# Designing a minibinder for an Aliikangiella DNA methyl-repair protein

How can a small helical protein hold a surface that mixes nonpolar patches with charged and polar side chains? It must cover the former without leaving the latter buried and unpaired. Here a 68-residue minibinder faced that problem on the methylated-DNA--[protein]-cysteine S-methyltransferase of Aliikangiella, or possibly one domain of it.

Target sequence: MNESPVINTPVGKLQLFIESDRLVKIQLDSQAKLCQPQTKAGRLAHSQLDAYFQSAKNQFDLPVQGQGTEFQKRVWAALRNIPMGEVKTYGELAAQLDTSARAVGNACRRNPIPIVVPCHRIVSQAGLGGFAGETGGRLTAIKRSLLAHEGITIKQNKNQD

Starting binder: SDQEFFIELQAIVNEMSPEGREAMKRLLRRYHEYIRNYDPDSEESEREARELREEGERLLREYERAQQ

Here is the predicted structure of the unmutated complex.
């Protein structure tokens, strides 16, 4: 059964997209009405997100299936290997994957399942970097909040502002 | 909005003094519980939201003073 419940979290409403008993997408900052999950995968995703916000040490163990190119999937798989409480720069991950920092950034921007696939753990050399396709505003505030929840403070380079 | 406010509080928690950090962590856990148990038809939910916001503003003022 497919569903798209909307749950309330400390970083706002998240719309979860469940297809064939797998989490396939999370929409940050949803404006849709709250709607409880009714599938096993939806309830599991909700429970694990809730546990993560209770304590960042709680790991995700969910069936996920984000759609994308083979390269995007390589990047997203590498993101899942970054432990809670650690970060990498775009350049460091790019070196690991034998690609460019720009290519990594583009793949991170298209991450369909933020938080669970932790693209917030990728930062720029100069500071926080973007999140979910934005370089400022509400979504980058969410990124900063997630990192702080994980025990990480990222300061913006003073030369930039 | 209360949501944006608490996102910002979470972002500064690790920059606070040890005492402020512990108080803020306690507040943020209360906020999470409030979110989990939210009832739009409850006067108690509205009072809890106000109390959480007031305590958050107090801790924020203490943090800002320490930054001067």
């Amino acid at each position: 059964m497919n569903e798209s419940p909307v749950i309330n979290t400390p970083v706002g409403k998240l719309q979860l997209f469940i297809e064939s008993d797998r989490l396939v997408k999370i929409q940050l900052d949803s404006q849709a009405k709250l709607c409880q999950p009714q599938t096993k995968a939806g309830r599991l995703a909700h429970s694990q997100l809730d546990a993560y916000f209770q304590s960042a040490k709680n790991q995700f163990d969910l069936p996920v299936q984000g759609q994308g190119t083979e390269f995007q999937k390589r990047v997203w798989a590498a993101l899942r290997n970054i432990p809670m409480g650690e970060v990498k720069t775009y350049g460091e991950l790019a070196a690991q994957l034998d690609t460019s920092a720009r290519a990594v950034g583009n793949a991170c921007r298209r991450n369909p399942i933020p938080i669970v696939v932790p693209c917030h753990r990728i930062v720029s050399q100069a500071g926080l970097g973007g999140f979910a396709g934005e370089t400022g505003g509400r979504l980058t505030a969410i990124k900063r909040s997630l990192l702080a929840h994980e025990g990480i403070t990222i300061k913006q380079n003073k030369n930039q502002d | 909005s209360d949501q944006e406010f608490f996102i910002e509080l979470q972002a500064i928690v690790n920059e606070m003094s040890p005492e402020g950090r512990e108080a803020m962590k306690r507040l943020l856990r209360r906020y999470h519980e409030y979110i989990r148990n939210y009832d739009p038809d409850s006067e108690e939910s509205e009072r809890e939201a106000r109390e959480l916001r007031e305590e958050g503003e107090r801790l924020l003022r203490e943090y800002e003073r320490a930054q001067q």

All structures were computed, and each substitution's effect was inferred from the predicted interface rather than measured. Each design was built on and compared with the template, the best sequence up to that point.

## The first helix

The first design changed binder glutamine 3 to threonine and glutamine 10 to isoleucine, and it underperformed badly in silico. Gln3 had rested against target Gly12, and Gln10 against target Ser145 and His149. The variant could not be placed reliably, so neither substitution could be singled out.

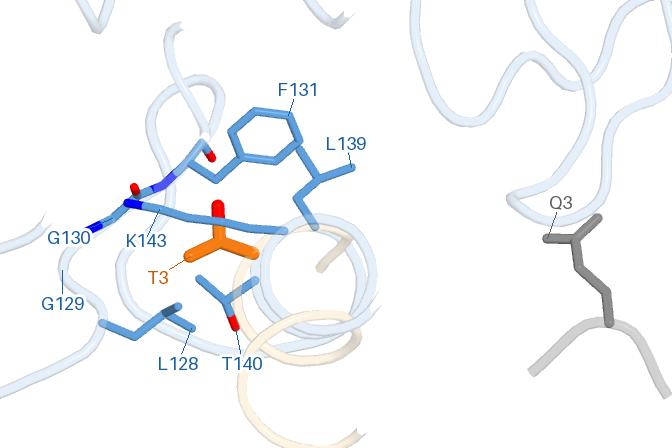
Glutamine 3 to threonine, overlaid on the template's pose near target Phe131 and Leu139, with the old side chain gray, the new one orange and target residues blue. Each close-up shows one of several predicted models, with close polar atoms joined by dashes; only those that persist from model to model count as bonds in the text.

Glutamine 10 to isoleucine alone was also predicted to be strongly deleterious. Again no dependable pose emerged. In this template, a branched hydrocarbon may have been a poor replacement for the flexible amide beside target Ser145 and His149.

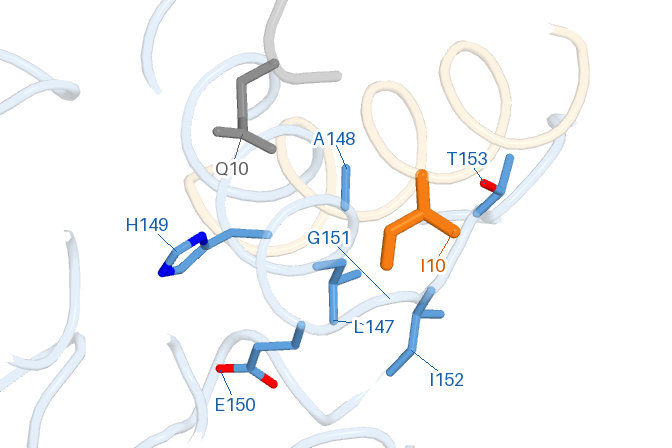
Glutamine 10 to isoleucine, overlaid on the template's pose near target Ala148 and His149.

Changing glutamate 15 to glutamine put the design far behind in the prediction. Glu15 had lain against target Thr153, whereas the variant's placement was uncertain. The two side chains have similar shapes, suggesting that the negative charge mattered.

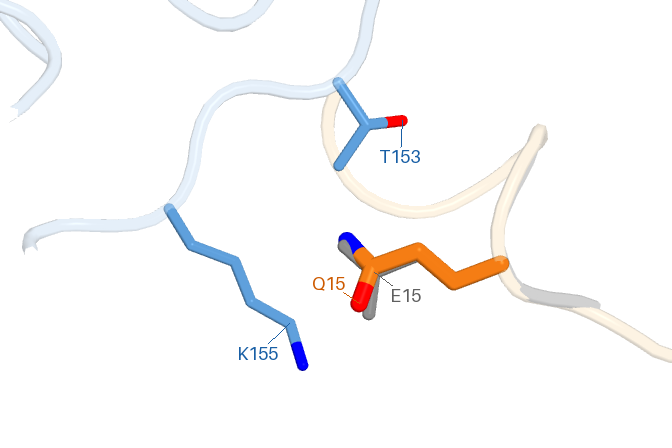
Glutamate 15 to glutamine, with target Thr153 and Lys155.

Glutamate 4 to aspartate, together with serine 17 to proline, outperformed the template in silico and replaced it. The shorter acid kept the salt bridge to target Arg138, and binder Gln3 gained a hydrogen bond to that arginine. Position 17 made no lasting target contact before or after, though proline might have stiffened its loop. Either substitution could have been responsible.

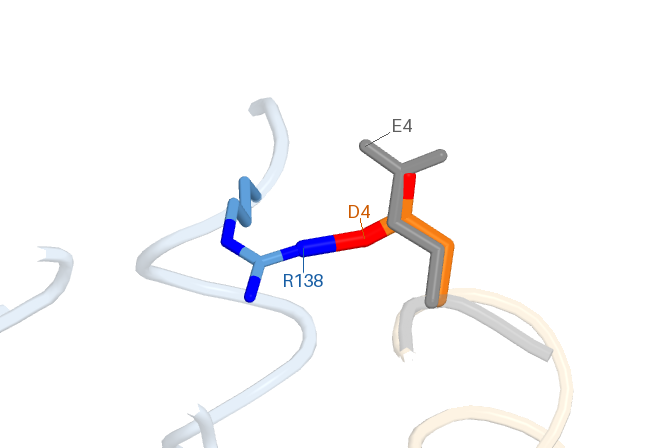
Glutamate 4 to aspartate, with target Arg138.

## The polar contacts of both helices

Arginine 36 to glutamine, in the second helix, was predicted to be deleterious. Arg36 had formed a salt bridge with target Asp50, which the shorter, neutral glutamine only grazed. Losing the charge pair was the likely cost.

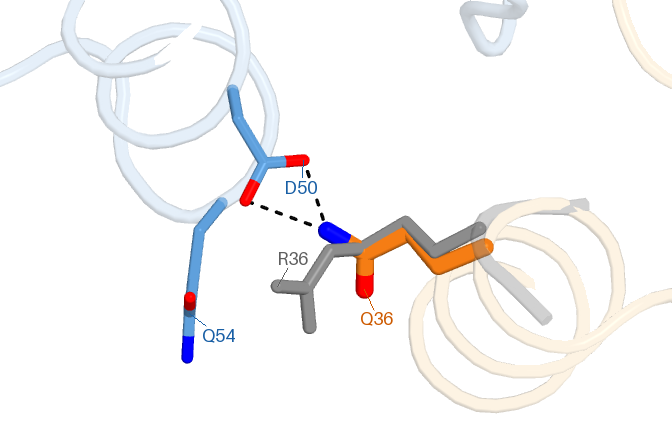
Arginine 36 to glutamine, with target Asp50 and Gln54.

With glutamine 10 changed to histidine, the design came out far behind in the prediction. The ring stayed against target His149 and formed hydrogen bonds to it and to Ser145. These contacts did not explain the loss, a reminder that added hydrogen bonds need not improve a design.

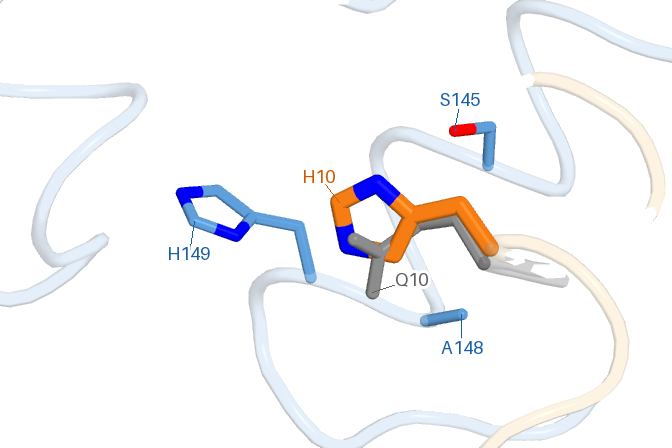
Glutamine 10 to histidine, with target Ser145, Ala148 and His149.

Glutamine 3 to threonine, now on its own, was predicted to be beneficial and entered the template. Threonine gave up the packing on target Gly12 and the hydrogen bond to Arg138, only brushing these residues, Pro10 and Val11. The contacts offered no clear reason, although a compact side chain may have fitted this edge more easily.

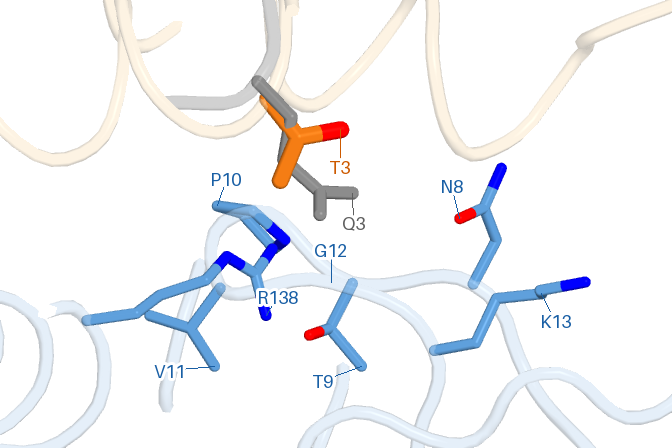
Glutamine 3 to threonine, with target Pro10, Val11, Gly12 and Arg138.

## Around the target's Pro10 loop and the neighboring helix

The next design combined aspartate 4 to alanine, glutamine 10 to isoleucine, valine 13 to threonine and glutamate 46 to arginine. It came out ahead in the prediction and became the template. Ala4 lost the salt bridge to target Arg138, while Ile10 lay against target Pro10 and Ser145, leaving His149. Binder positions 13 and 46 had no persistent target contact in either form. Elsewhere, binder Ile7 gained a backbone hydrogen bond to Ser145, and binder Tyr31 settled onto target Pro10.

Better nonpolar cover of that proline may have helped, but no single substitution could be credited. Ile10 had fared very poorly earlier, so its effect apparently depended on the surrounding sequence.

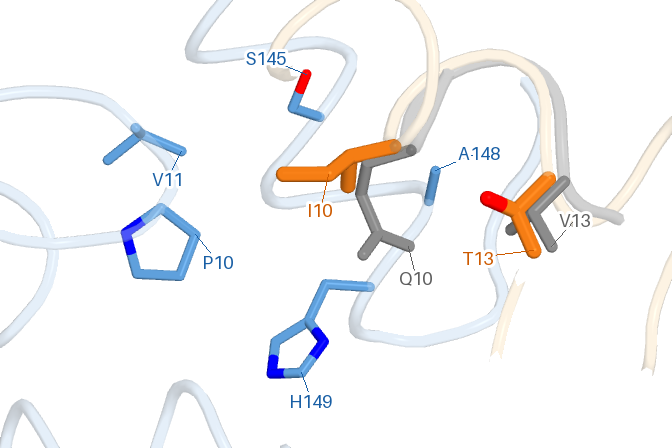
Glutamine 10 to isoleucine and valine 13 to threonine, with target Pro10, Ser145 and His149.

Threonine 3 to aspartate with isoleucine 7 to valine underperformed in silico. Asp3 leaned on target Gly12, which threonine had scarcely reached. Val7 kept isoleucine's contacts with target Val11, Ala141 and Ile142 and the backbone bond to Ser145. Valine may have filled this nonpolar patch less well, or the added charge may have been unfavorable.

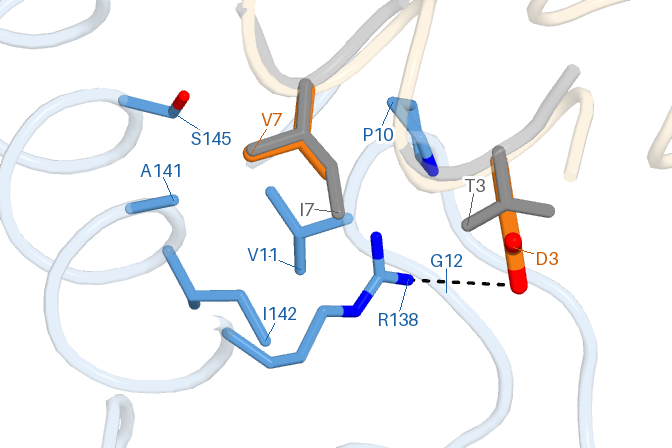
Isoleucine 7 to valine and threonine 3 to aspartate, with target Val11, Gly12, Ala141 and Ile142.

## The third helix and the flanks of the site

Replacing tyrosine 63 with isoleucine left the design behind in the prediction. Neither side chain, in the binder's third helix, held a stable target contact. Any effect was presumably indirect, perhaps through the binder's own fold.

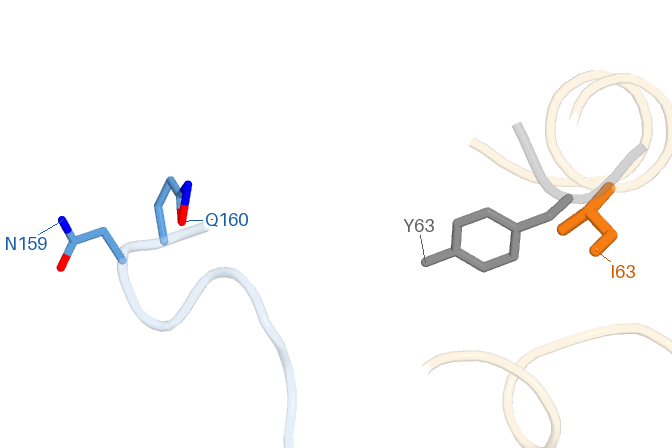
Tyrosine 63 to isoleucine, with target Asn159 and Gln160.

Alanine 11 to leucine was predicted to be highly deleterious. The alanine's methyl group had sat against target Arg144, and with leucine no credible pose was found. The larger side chain probably kept the two helices from approaching closely.

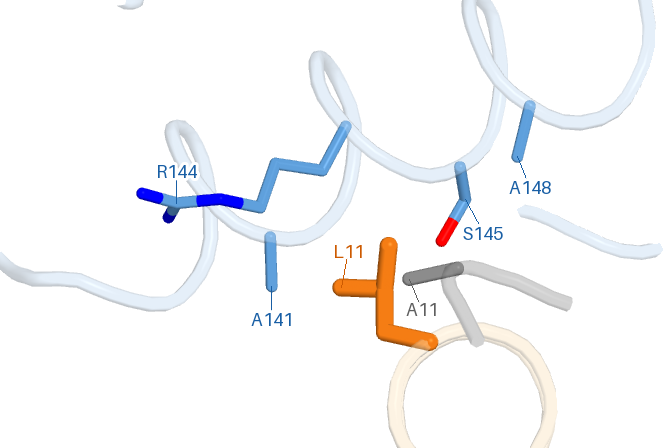
Alanine 11 to leucine, with target Ala141, Arg144, Ser145 and Ala148.

Histidine 32 to threonine underperformed the template in silico. The histidine had touched target Pro10, Asp50, Phe53 and Gln54 and hydrogen-bonded to Asp50. Threonine reached only Pro10, and binder Ile35 also lost its hold on that proline. The position seemed to need a ring's reach along with a polar group.

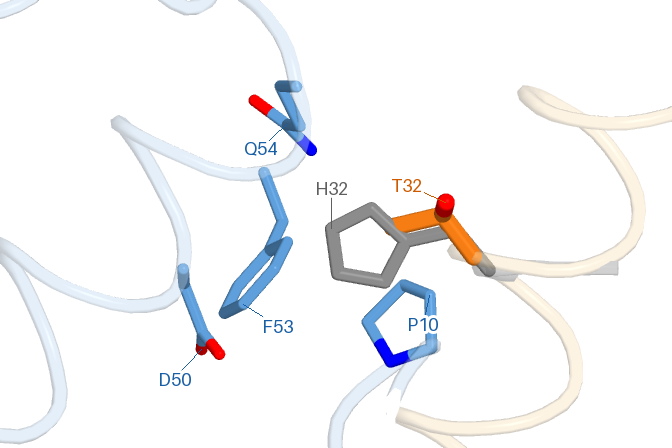
Histidine 32 to threonine, with target Pro10, Asp50, Phe53 and Gln54.

## Across the binding face

Another design changed threonine 3 to glutamine, alanine 4 to glutamate, isoleucine 10 to methionine and isoleucine 35 to valine, and came out behind in the prediction. Gln3 returned to target Gly12, and Glu4 restored the Arg138 salt bridge. Met10 kept Ser145 but exchanged target Pro10 for Phe53 and His149. Val35 stayed on target Asn8 and Thr9 but lost Pro10 and a backbone hydrogen bond to Asn8. Uncovering the proline was a plausible cause, though the substitutions were not separated.

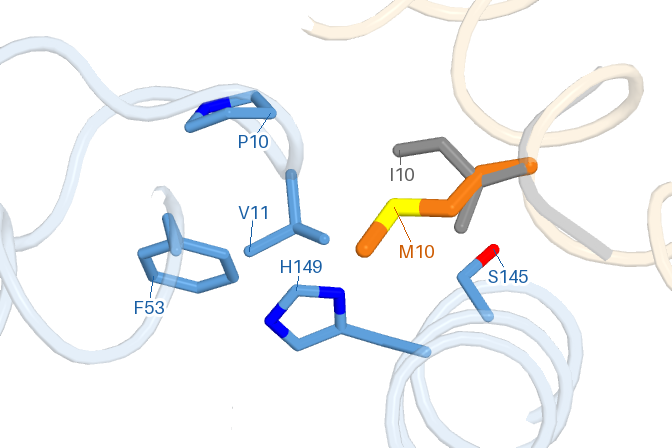
Isoleucine 10 to methionine, with target Pro10, Phe53, Ser145 and His149.

Glutamate 15 to histidine underperformed by a wide margin in silico. Histidine still touched target Thr153 but lacked the hydrogen bond that glutamate made to Asn159 in this template. Like the earlier glutamine, it pointed to a preference for an acid here.

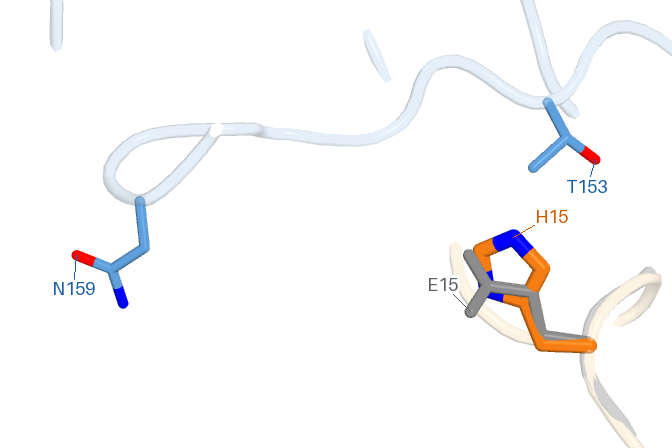
Glutamate 15 to histidine, with target Thr153 and Asn159.

Isoleucine 35 to leucine was predicted to be beneficial and was carried forward. Leucine covered the same target residues, Asn8, Thr9 and Pro10, although the backbone hydrogen bond to Asn8 disappeared. Its different branching or greater helix propensity may have accounted for the gain.

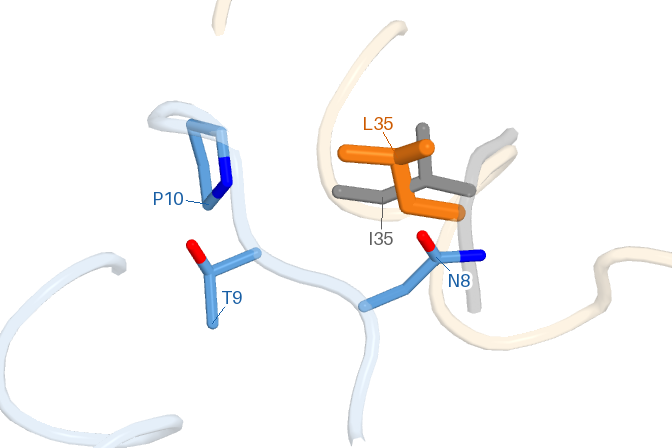
Isoleucine 35 to leucine, with target Asn8, Thr9 and Pro10.

Alanine 11 to leucine, paired with arginine 36 to lysine, fell far behind in the prediction. With no trustworthy pose, the contacts with target Arg144 and Asp50 could not be assessed. Leu11 had done similar damage alone, so little could be concluded about lysine.

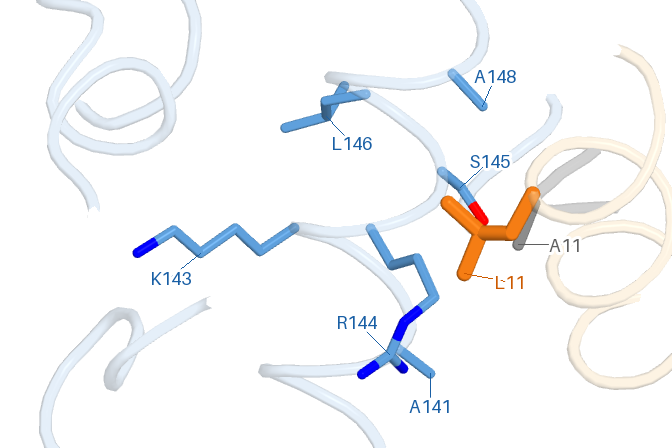
Alanine 11 to leucine, overlaid on the template's pose near target Arg144, Ser145 and Ala148.

## What the target wants

The best design was the Leu35 template, which also carried Thr3, Ala4, Ile10, Thr13, Pro17 and Arg46. It far outperformed the starting binder in silico, with a confidently modelled interface.

Final binder: SDTAFFIELIAITNEMPPEGREAMKRLLRRYHEYLRNYDPDSEESRREARELREEGERLLREYERAQQ

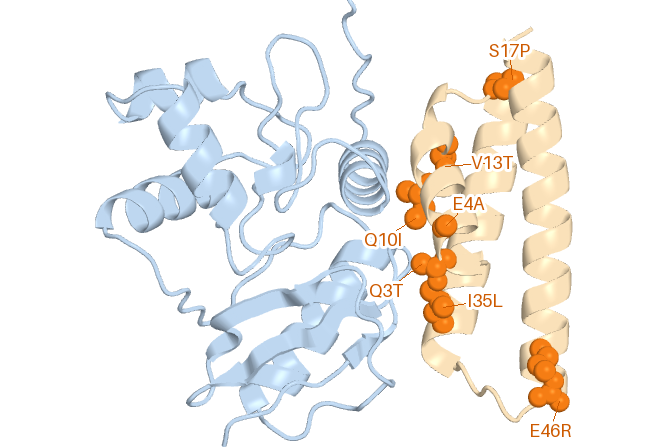
The final complex, with the target pale blue, the binder pale orange and the substituted side chains as orange spheres.

The predictions favored nonpolar cover around target Pro10, supplied by binder Ile10, Tyr31 and Leu35, with Ile7 on target Val11, Ala141 and Ile142. Ile10 was accepted only alongside other substitutions. Binder position 11 did best kept small against target Arg144, and threonine was preferred to glutamine at position 3.

Among polar contacts, the predictions favored binder His32 and Arg36 facing target Asp50, and Glu15 beside target Thr153. Binder Asn14, hydrogen-bonded to the backbone of target Ala148, and Tyr38, on target Leu34, were never varied. The salt bridge to target Arg138 appeared dispensable.

The changes to avoid were bulk at binder position 11, histidine at 10, loss of the acid at 15, shorter neutral side chains at 32 or 36, and isoleucine in place of Tyr63, even though that position made no steady contact with the target.